Target, flavodoxin from Bacteroidota: MSKIGLFFGPEKGSVHRAAEKVAAAIGEDQVDMISVNNATASDLEKYDKIIFGISTVGKETWDSEYSNTDWAKFFPEVSKAAYKGQVVAIFGLGDHITYPEHFVNAIGRLAKELMKQNVKLVGSVSPEGYEFDDSEALIDGQFAGLPLDEDFEPELTDERIAAWLQSIQPDFGF

Starting nanobody, numbered sequentially along the chain: DVQLQASGGGSVQAGGSLRLSCVASQNVSSFLGVGWYRQVPGSQRERVALIKTGEILYAGSVEGRFTISRDNAKNSIYLQMNNLKPEDSAVYYCRAADRKFYWGQGTQVTVSS

Every structure and binding effect described here is predicted by computation, not measured.

The first design carries L32P/T53R, and predicted binding is stronger. In CDR1, Pro32 rests against the target's Ile97 and Phe152, as leucine did. In CDR2, Thr53 had no lasting contact, whereas Arg53 reaches the target's Phe152 and hydrogen-bonds to the backbone of its Asp151. Proline may stiffen the loop and arginine may suit this acidic surface, but their contributions cannot be separated. This design becomes the reference.

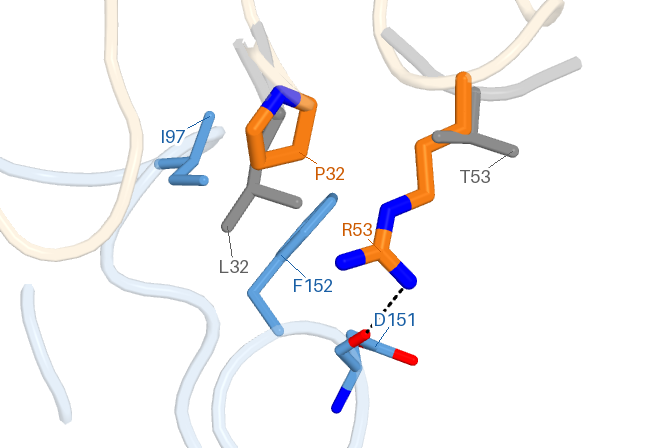
L32P/T53R beside the target's Ile97, Asp151 and Phe152, with old side chains in gray, new ones in orange and target residues in blue. Only one of the repeated predictions is pictured each time, with dashes for its possible hydrogen bonds; only those that persist from model to model count as bonds in the text.

G33S is predicted to be strongly deleterious. The binder's Gly33 only grazes the target's Ile97, yet with serine there is no reliable model of the complex. Perhaps there is no room for a side chain, or the loop needs a backbone shape that favors glycine. Gly33 stays.

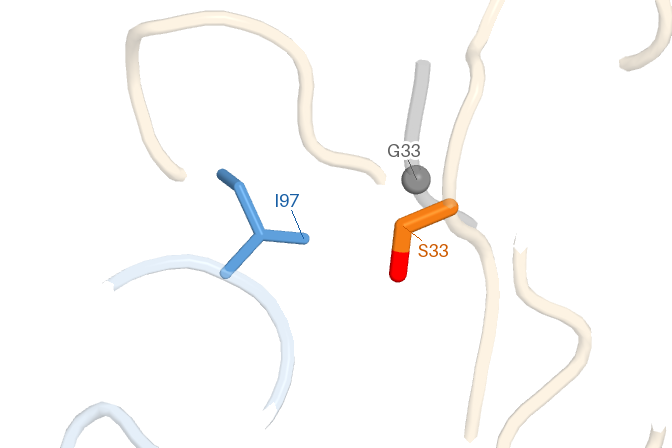
G33S near the target's Ile97.

With K52T/R99Y, predicted binding is much weaker, and no dependable pose emerges. In the reference, Lys52 forms a salt bridge with the target's Asp95, hydrogen-bonds to its Thr98 and lies against its Phe152. Arg99, in CDR3, pairs with the target's Glu155 and touches its Glu153 and Leu156. Removing positive charges that face acidic residues is a plausible cause, though either substitution could dominate. Both are dropped.

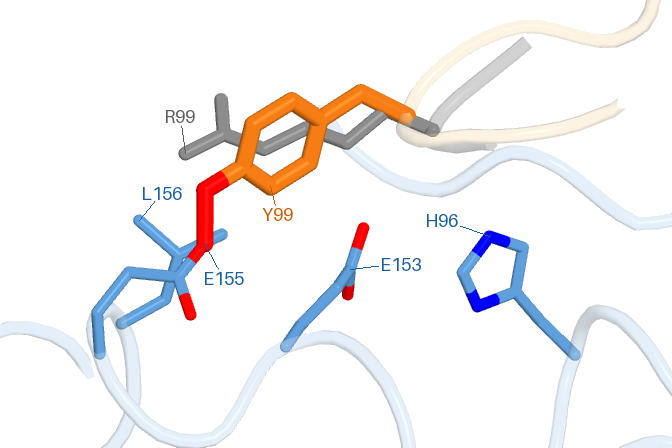
R99Y with the target's His96, Glu153, Glu155 and Leu156.

A59V is predicted to be neutral. Ala59 of CDR2 brushes the target's Trp62 and Asp63, and the larger valine settles against Asp63. A nonpolar group probably gains little beside a carboxylate, and the reference keeps alanine.

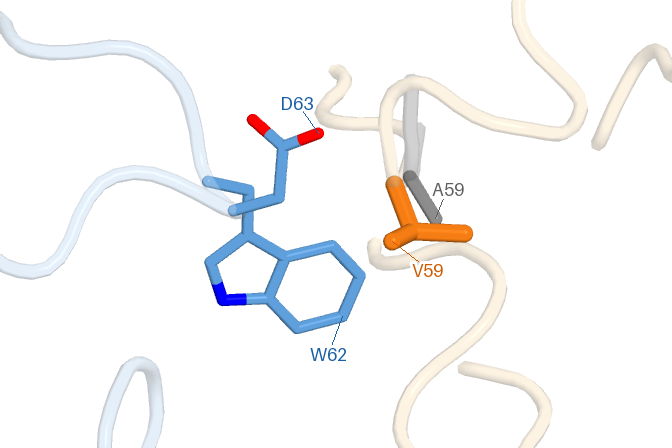
A59V next to the target's Trp62 and Asp63.

The CDR3 substitution A97L is predicted to improve binding. Both alanine and leucine contact the target's Ile97, but leucine offers more hydrophobic surface and probably fits against it more fully. Nearby, the binder's Lys52 now leans on the target's Thr98, and the binder's Arg95 trades a hydrogen bond to the target's Ile97 backbone for a salt bridge with Asp133. Leu97 joins the reference.

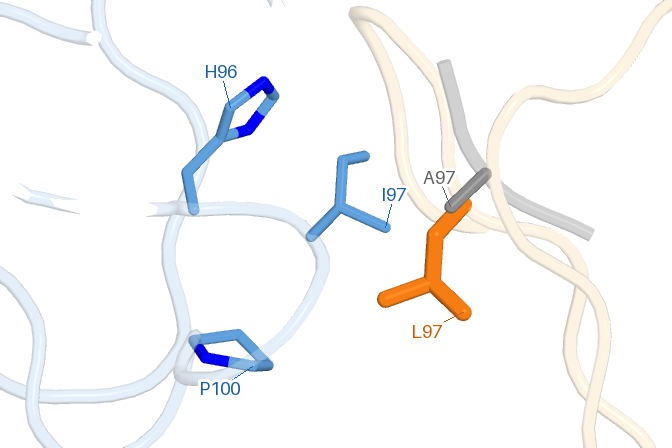
A97L with the target's His96, Ile97 and Pro100.

D98S/F101G is predicted to be very harmful, leaving no trustworthy pose. The binder's Asp98 only skims the target's His96 and Ile97. Its Phe101, however, nestles among the target's His96, Pro100, Glu131 and Phe132, with a backbone hydrogen bond to Glu131. Losing that ring is the likelier cause, although the pair does not isolate it. Neither substitution is kept.

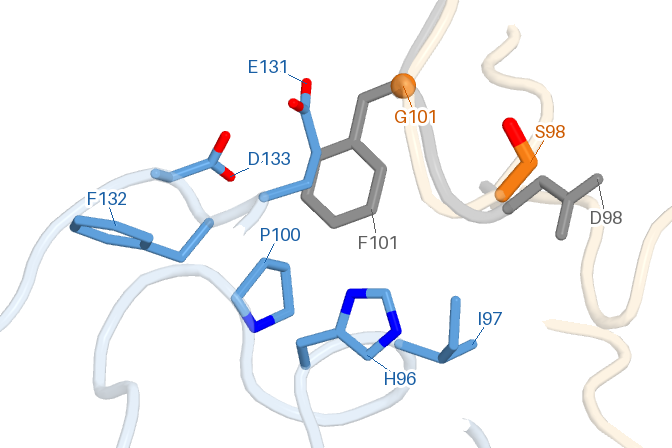
D98S/F101G laid onto the reference pose, with the target's His96, Ile97, Pro100, Glu131, Phe132 and Asp133.

For K100R, predicted binding is far weaker, and the complex can no longer be modelled with confidence. Lys100 of CDR3 makes only glancing contact with the target's Glu131, and arginine preserves the charge, so the contacts do not explain this result. Lysine is retained.

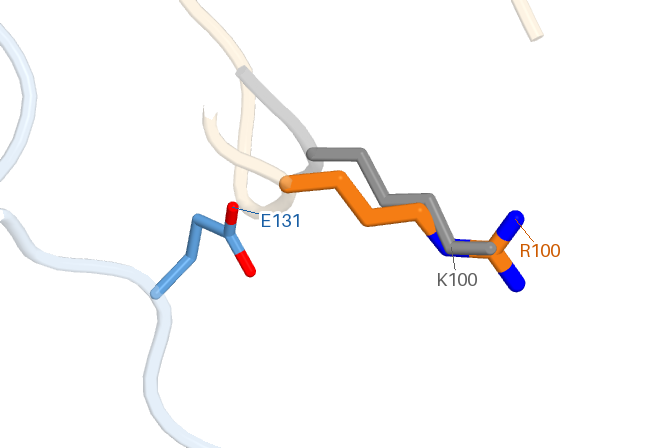
K100R laid onto the reference pose, near the target's Glu131.

D98G on its own is predicted to be highly beneficial. Like the aspartate, Gly98 hardly touches the target's His96 and Ile97, and it adds only a faint contact with Glu131. The gain may come from removing a negative charge near an acidic target, or from letting CDR3 adopt a more favorable backbone shape. The reference now carries L32P/T53R/A97L/D98G.

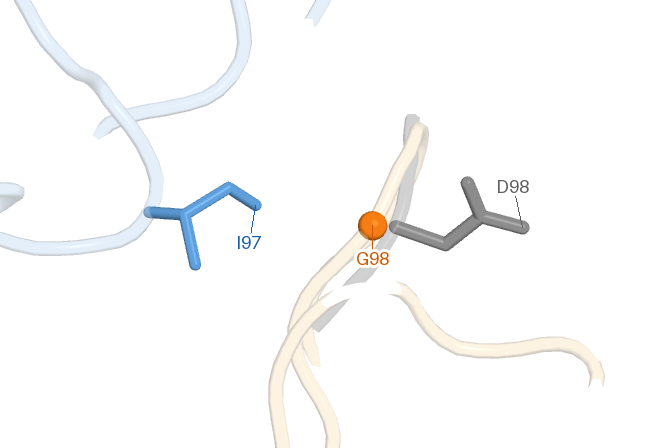
D98G beside the target's Ile97.

K52W is predicted to impair binding severely, and it yields no credible pose. Tryptophan cannot reproduce the lysine's salt bridge to the target's Asp95, and its bulk may not fit between the target's Thr98 and Phe152. Together with the earlier design containing Thr52, this suggests that the site needs a slender, positively charged side chain. Lys52 remains.

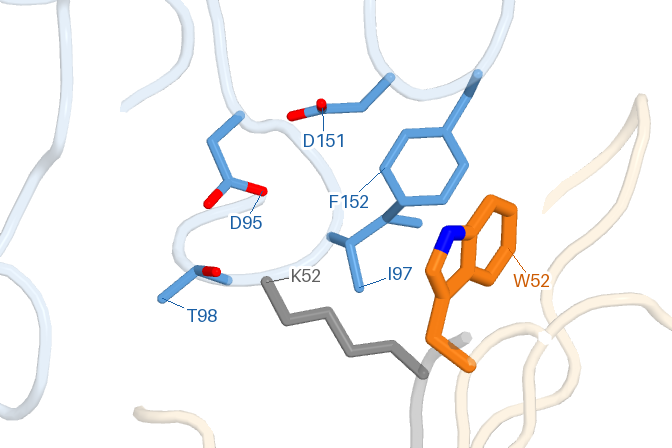
K52W among the target's Asp95, Ile97, Thr98, Asp151 and Phe152.

Predicted binding is essentially unchanged by G54D/L57I in CDR2. Position 54 makes no persistent contact as either residue. Leu57 lies against the target's Glu60 and Trp62, while isoleucine only brushes its Thr98. The binder's framework residue Arg47 also lets go of the target's Trp62 and Glu101 and hydrogen-bonds to the Thr98 backbone instead, and the binder's Arg99 gains a salt bridge with the target's Glu153. These gains and losses may cancel. The reference stays as it is.

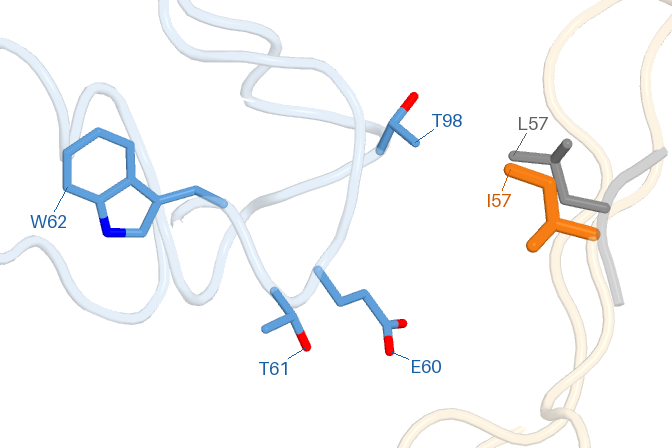
L57I with the target's Glu60, Thr61, Trp62 and Thr98.

L50I is predicted to be harmful. Leu50 of CDR2 sits against the target's Trp62 and Thr98, and isoleucine keeps Trp62 but exchanges Thr98 for Ile97. The two side chains are alike in size and hydrophobicity, so branching closer to the backbone probably makes a poorer fit. Leucine is kept.

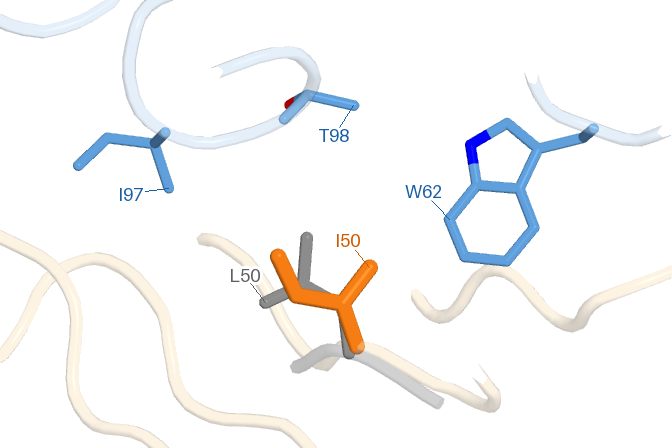
L50I with the target's Trp62, Ile97 and Thr98.

With F101W, predicted binding is much weaker. Tryptophan still touches the target's His96, Pro100, Glu131 and Phe132 and also reaches its Ile97, but the backbone hydrogen bond to Glu131 is gone and the pose shifts. The binder's Arg47 again leaves the target's Trp62 and Glu101 for the Thr98 backbone. The larger ring appears to fit only by displacing the nanobody, and it is not adopted.

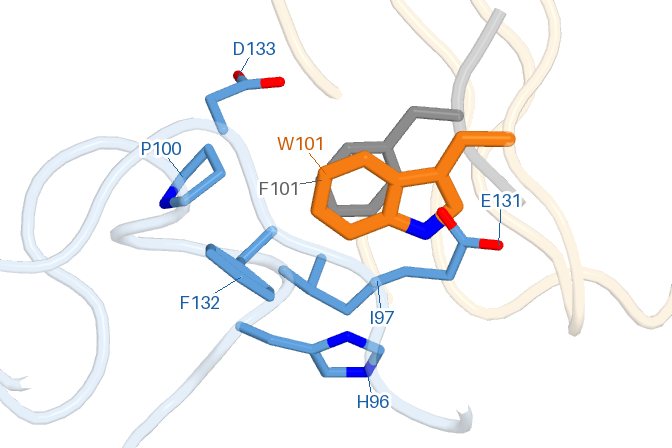
F101W with the target's His96, Ile97, Pro100, Glu131, Phe132 and Asp133.

L57I/F101L is predicted to be strongly deleterious. Leu101 retains the target's Glu131 and Phe132 but loses His96, Pro100 and the backbone hydrogen bond. Ile57 and Arg47 rearrange as they did in G54D/L57I, and the binder's Gly98 gains a backbone hydrogen bond to the target's His96. Since L57I was tolerated in that earlier pair, suspicion falls mainly on F101L, which probably underfills the site. The reference is unchanged.

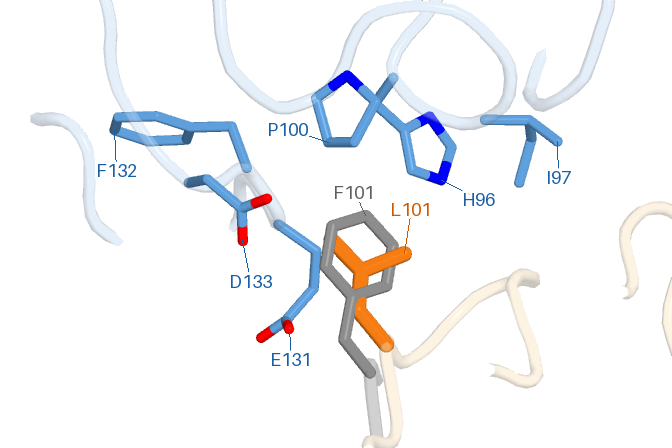
F101L with the target's His96, Ile97, Pro100, Glu131, Phe132 and Asp133.

P32M is predicted to impair binding greatly. Methionine contacts the target's Ile97 and Phe152 just as proline does, but the other side of the interface loosens. The binder's Leu50 comes off the target's Trp62, its Gly60 loses a backbone hydrogen bond to the target's Asp63, and its Arg47 switches from the Trp62 backbone to that of Thr98. Leucine, methionine and proline all reach the same partners, so proline's compact, rigid shape may be what helps seat the binder. Pro32 stays.

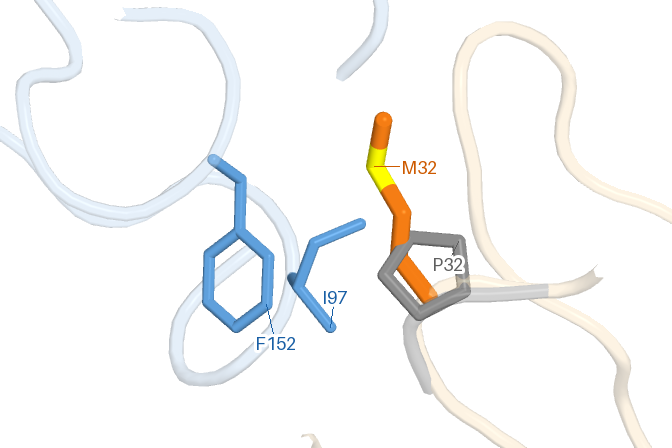
P32M against the target's Ile97 and Phe152.

L50Q is predicted to be very harmful. Glutamine hydrogen-bonds to the backbone of the target's Ile97 but gives up leucine's packing against Trp62 and Thr98. The binder's Leu57 also loses the target's Trp62, and Arg47 moves from the Trp62 backbone and Glu101 to the Thr98 backbone. A polar bond seems a poor substitute for well-shaped hydrophobic contact here, and Leu50 is retained.

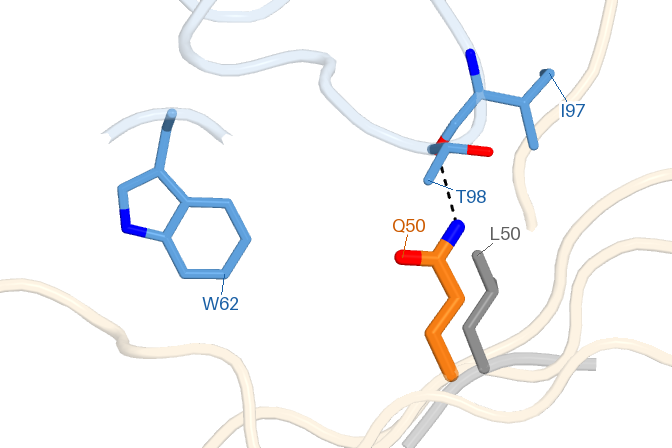
L50Q with the target's Trp62, Ile97 and Thr98.

For R53N/G98Q, predicted binding is far weaker. Asn53 hydrogen-bonds to the target's Asp151 but lacks arginine's charge and its contact with Phe152, while Gln98 just grazes the target's Ile97 and Phe152. The pose shifts, and the binder's Pro32 comes away from the target's Ile97. Arg47 trades its bond to the Trp62 backbone for one to Thr98, touches the target's Tyr99, and forms a salt bridge with Glu101 in place of packing against it. Either the loss of arginine or the return of a side chain at position 98 could be responsible, and neither substitution is kept.

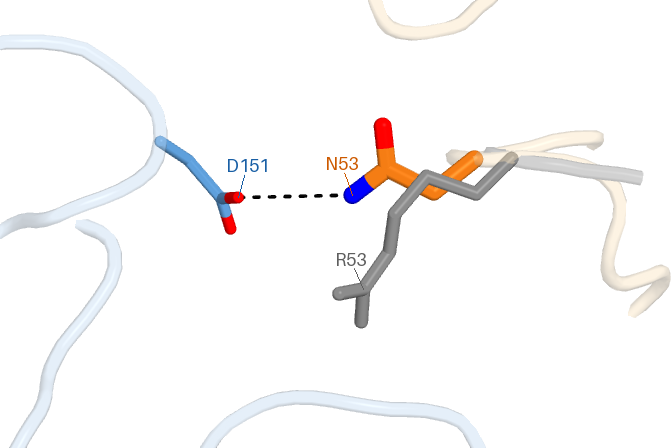
R53N near the target's Asp151, with the old binder laid onto the new pose.

The best design overall carries L32P/T53R/A97L/D98G. Its interface is modelled with confidence, and its predicted binding is much stronger than that of the starting nanobody.

Final sequence: DVQLQASGGGSVQAGGSLRLSCVASQNVSSFPGVGWYRQVPGSQRERVALIKRGEILYAGSVEGRFTISRDNAKNSIYLQMNNLKPEDSAVYYCRALGRKFYWGQGTQVTVSS

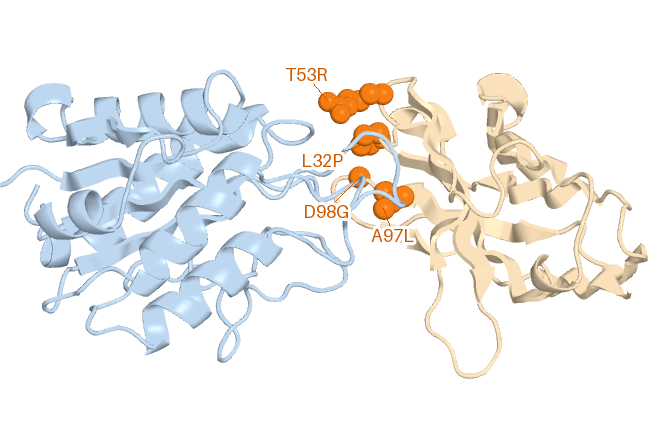
The final complex, with the target in pale blue, the binder in pale orange and side chains that differ from the start as orange spheres.

Against this flavodoxin, the predictions favor closely fitted hydrophobic side chains on a largely acidic surface of loops. On the binder, that means Phe101 against the target's His96, Pro100 and Phe132, Leu50 against its Trp62, Leu97 against its Ile97, and Pro32 against its Ile97 and Phe152. Basic residues complement these contacts, above all Lys52 paired with the target's Asp95. The binder's Arg95 pairs with the target's Asp133, and its Arg47 and Arg53 lie along the target's Trp62 and Phe152, respectively.

The predictions also favor glycine at binder positions 33 and 98 and lysine at 100, even though these residues hardly touch the target. The substitutions tried at 54, 57 and 59 appear tolerated but offer no gain. They argue against a larger or smaller side chain at 101, isoleucine or a polar residue at 50, a long flexible one at 32, and loss of the charge at 52.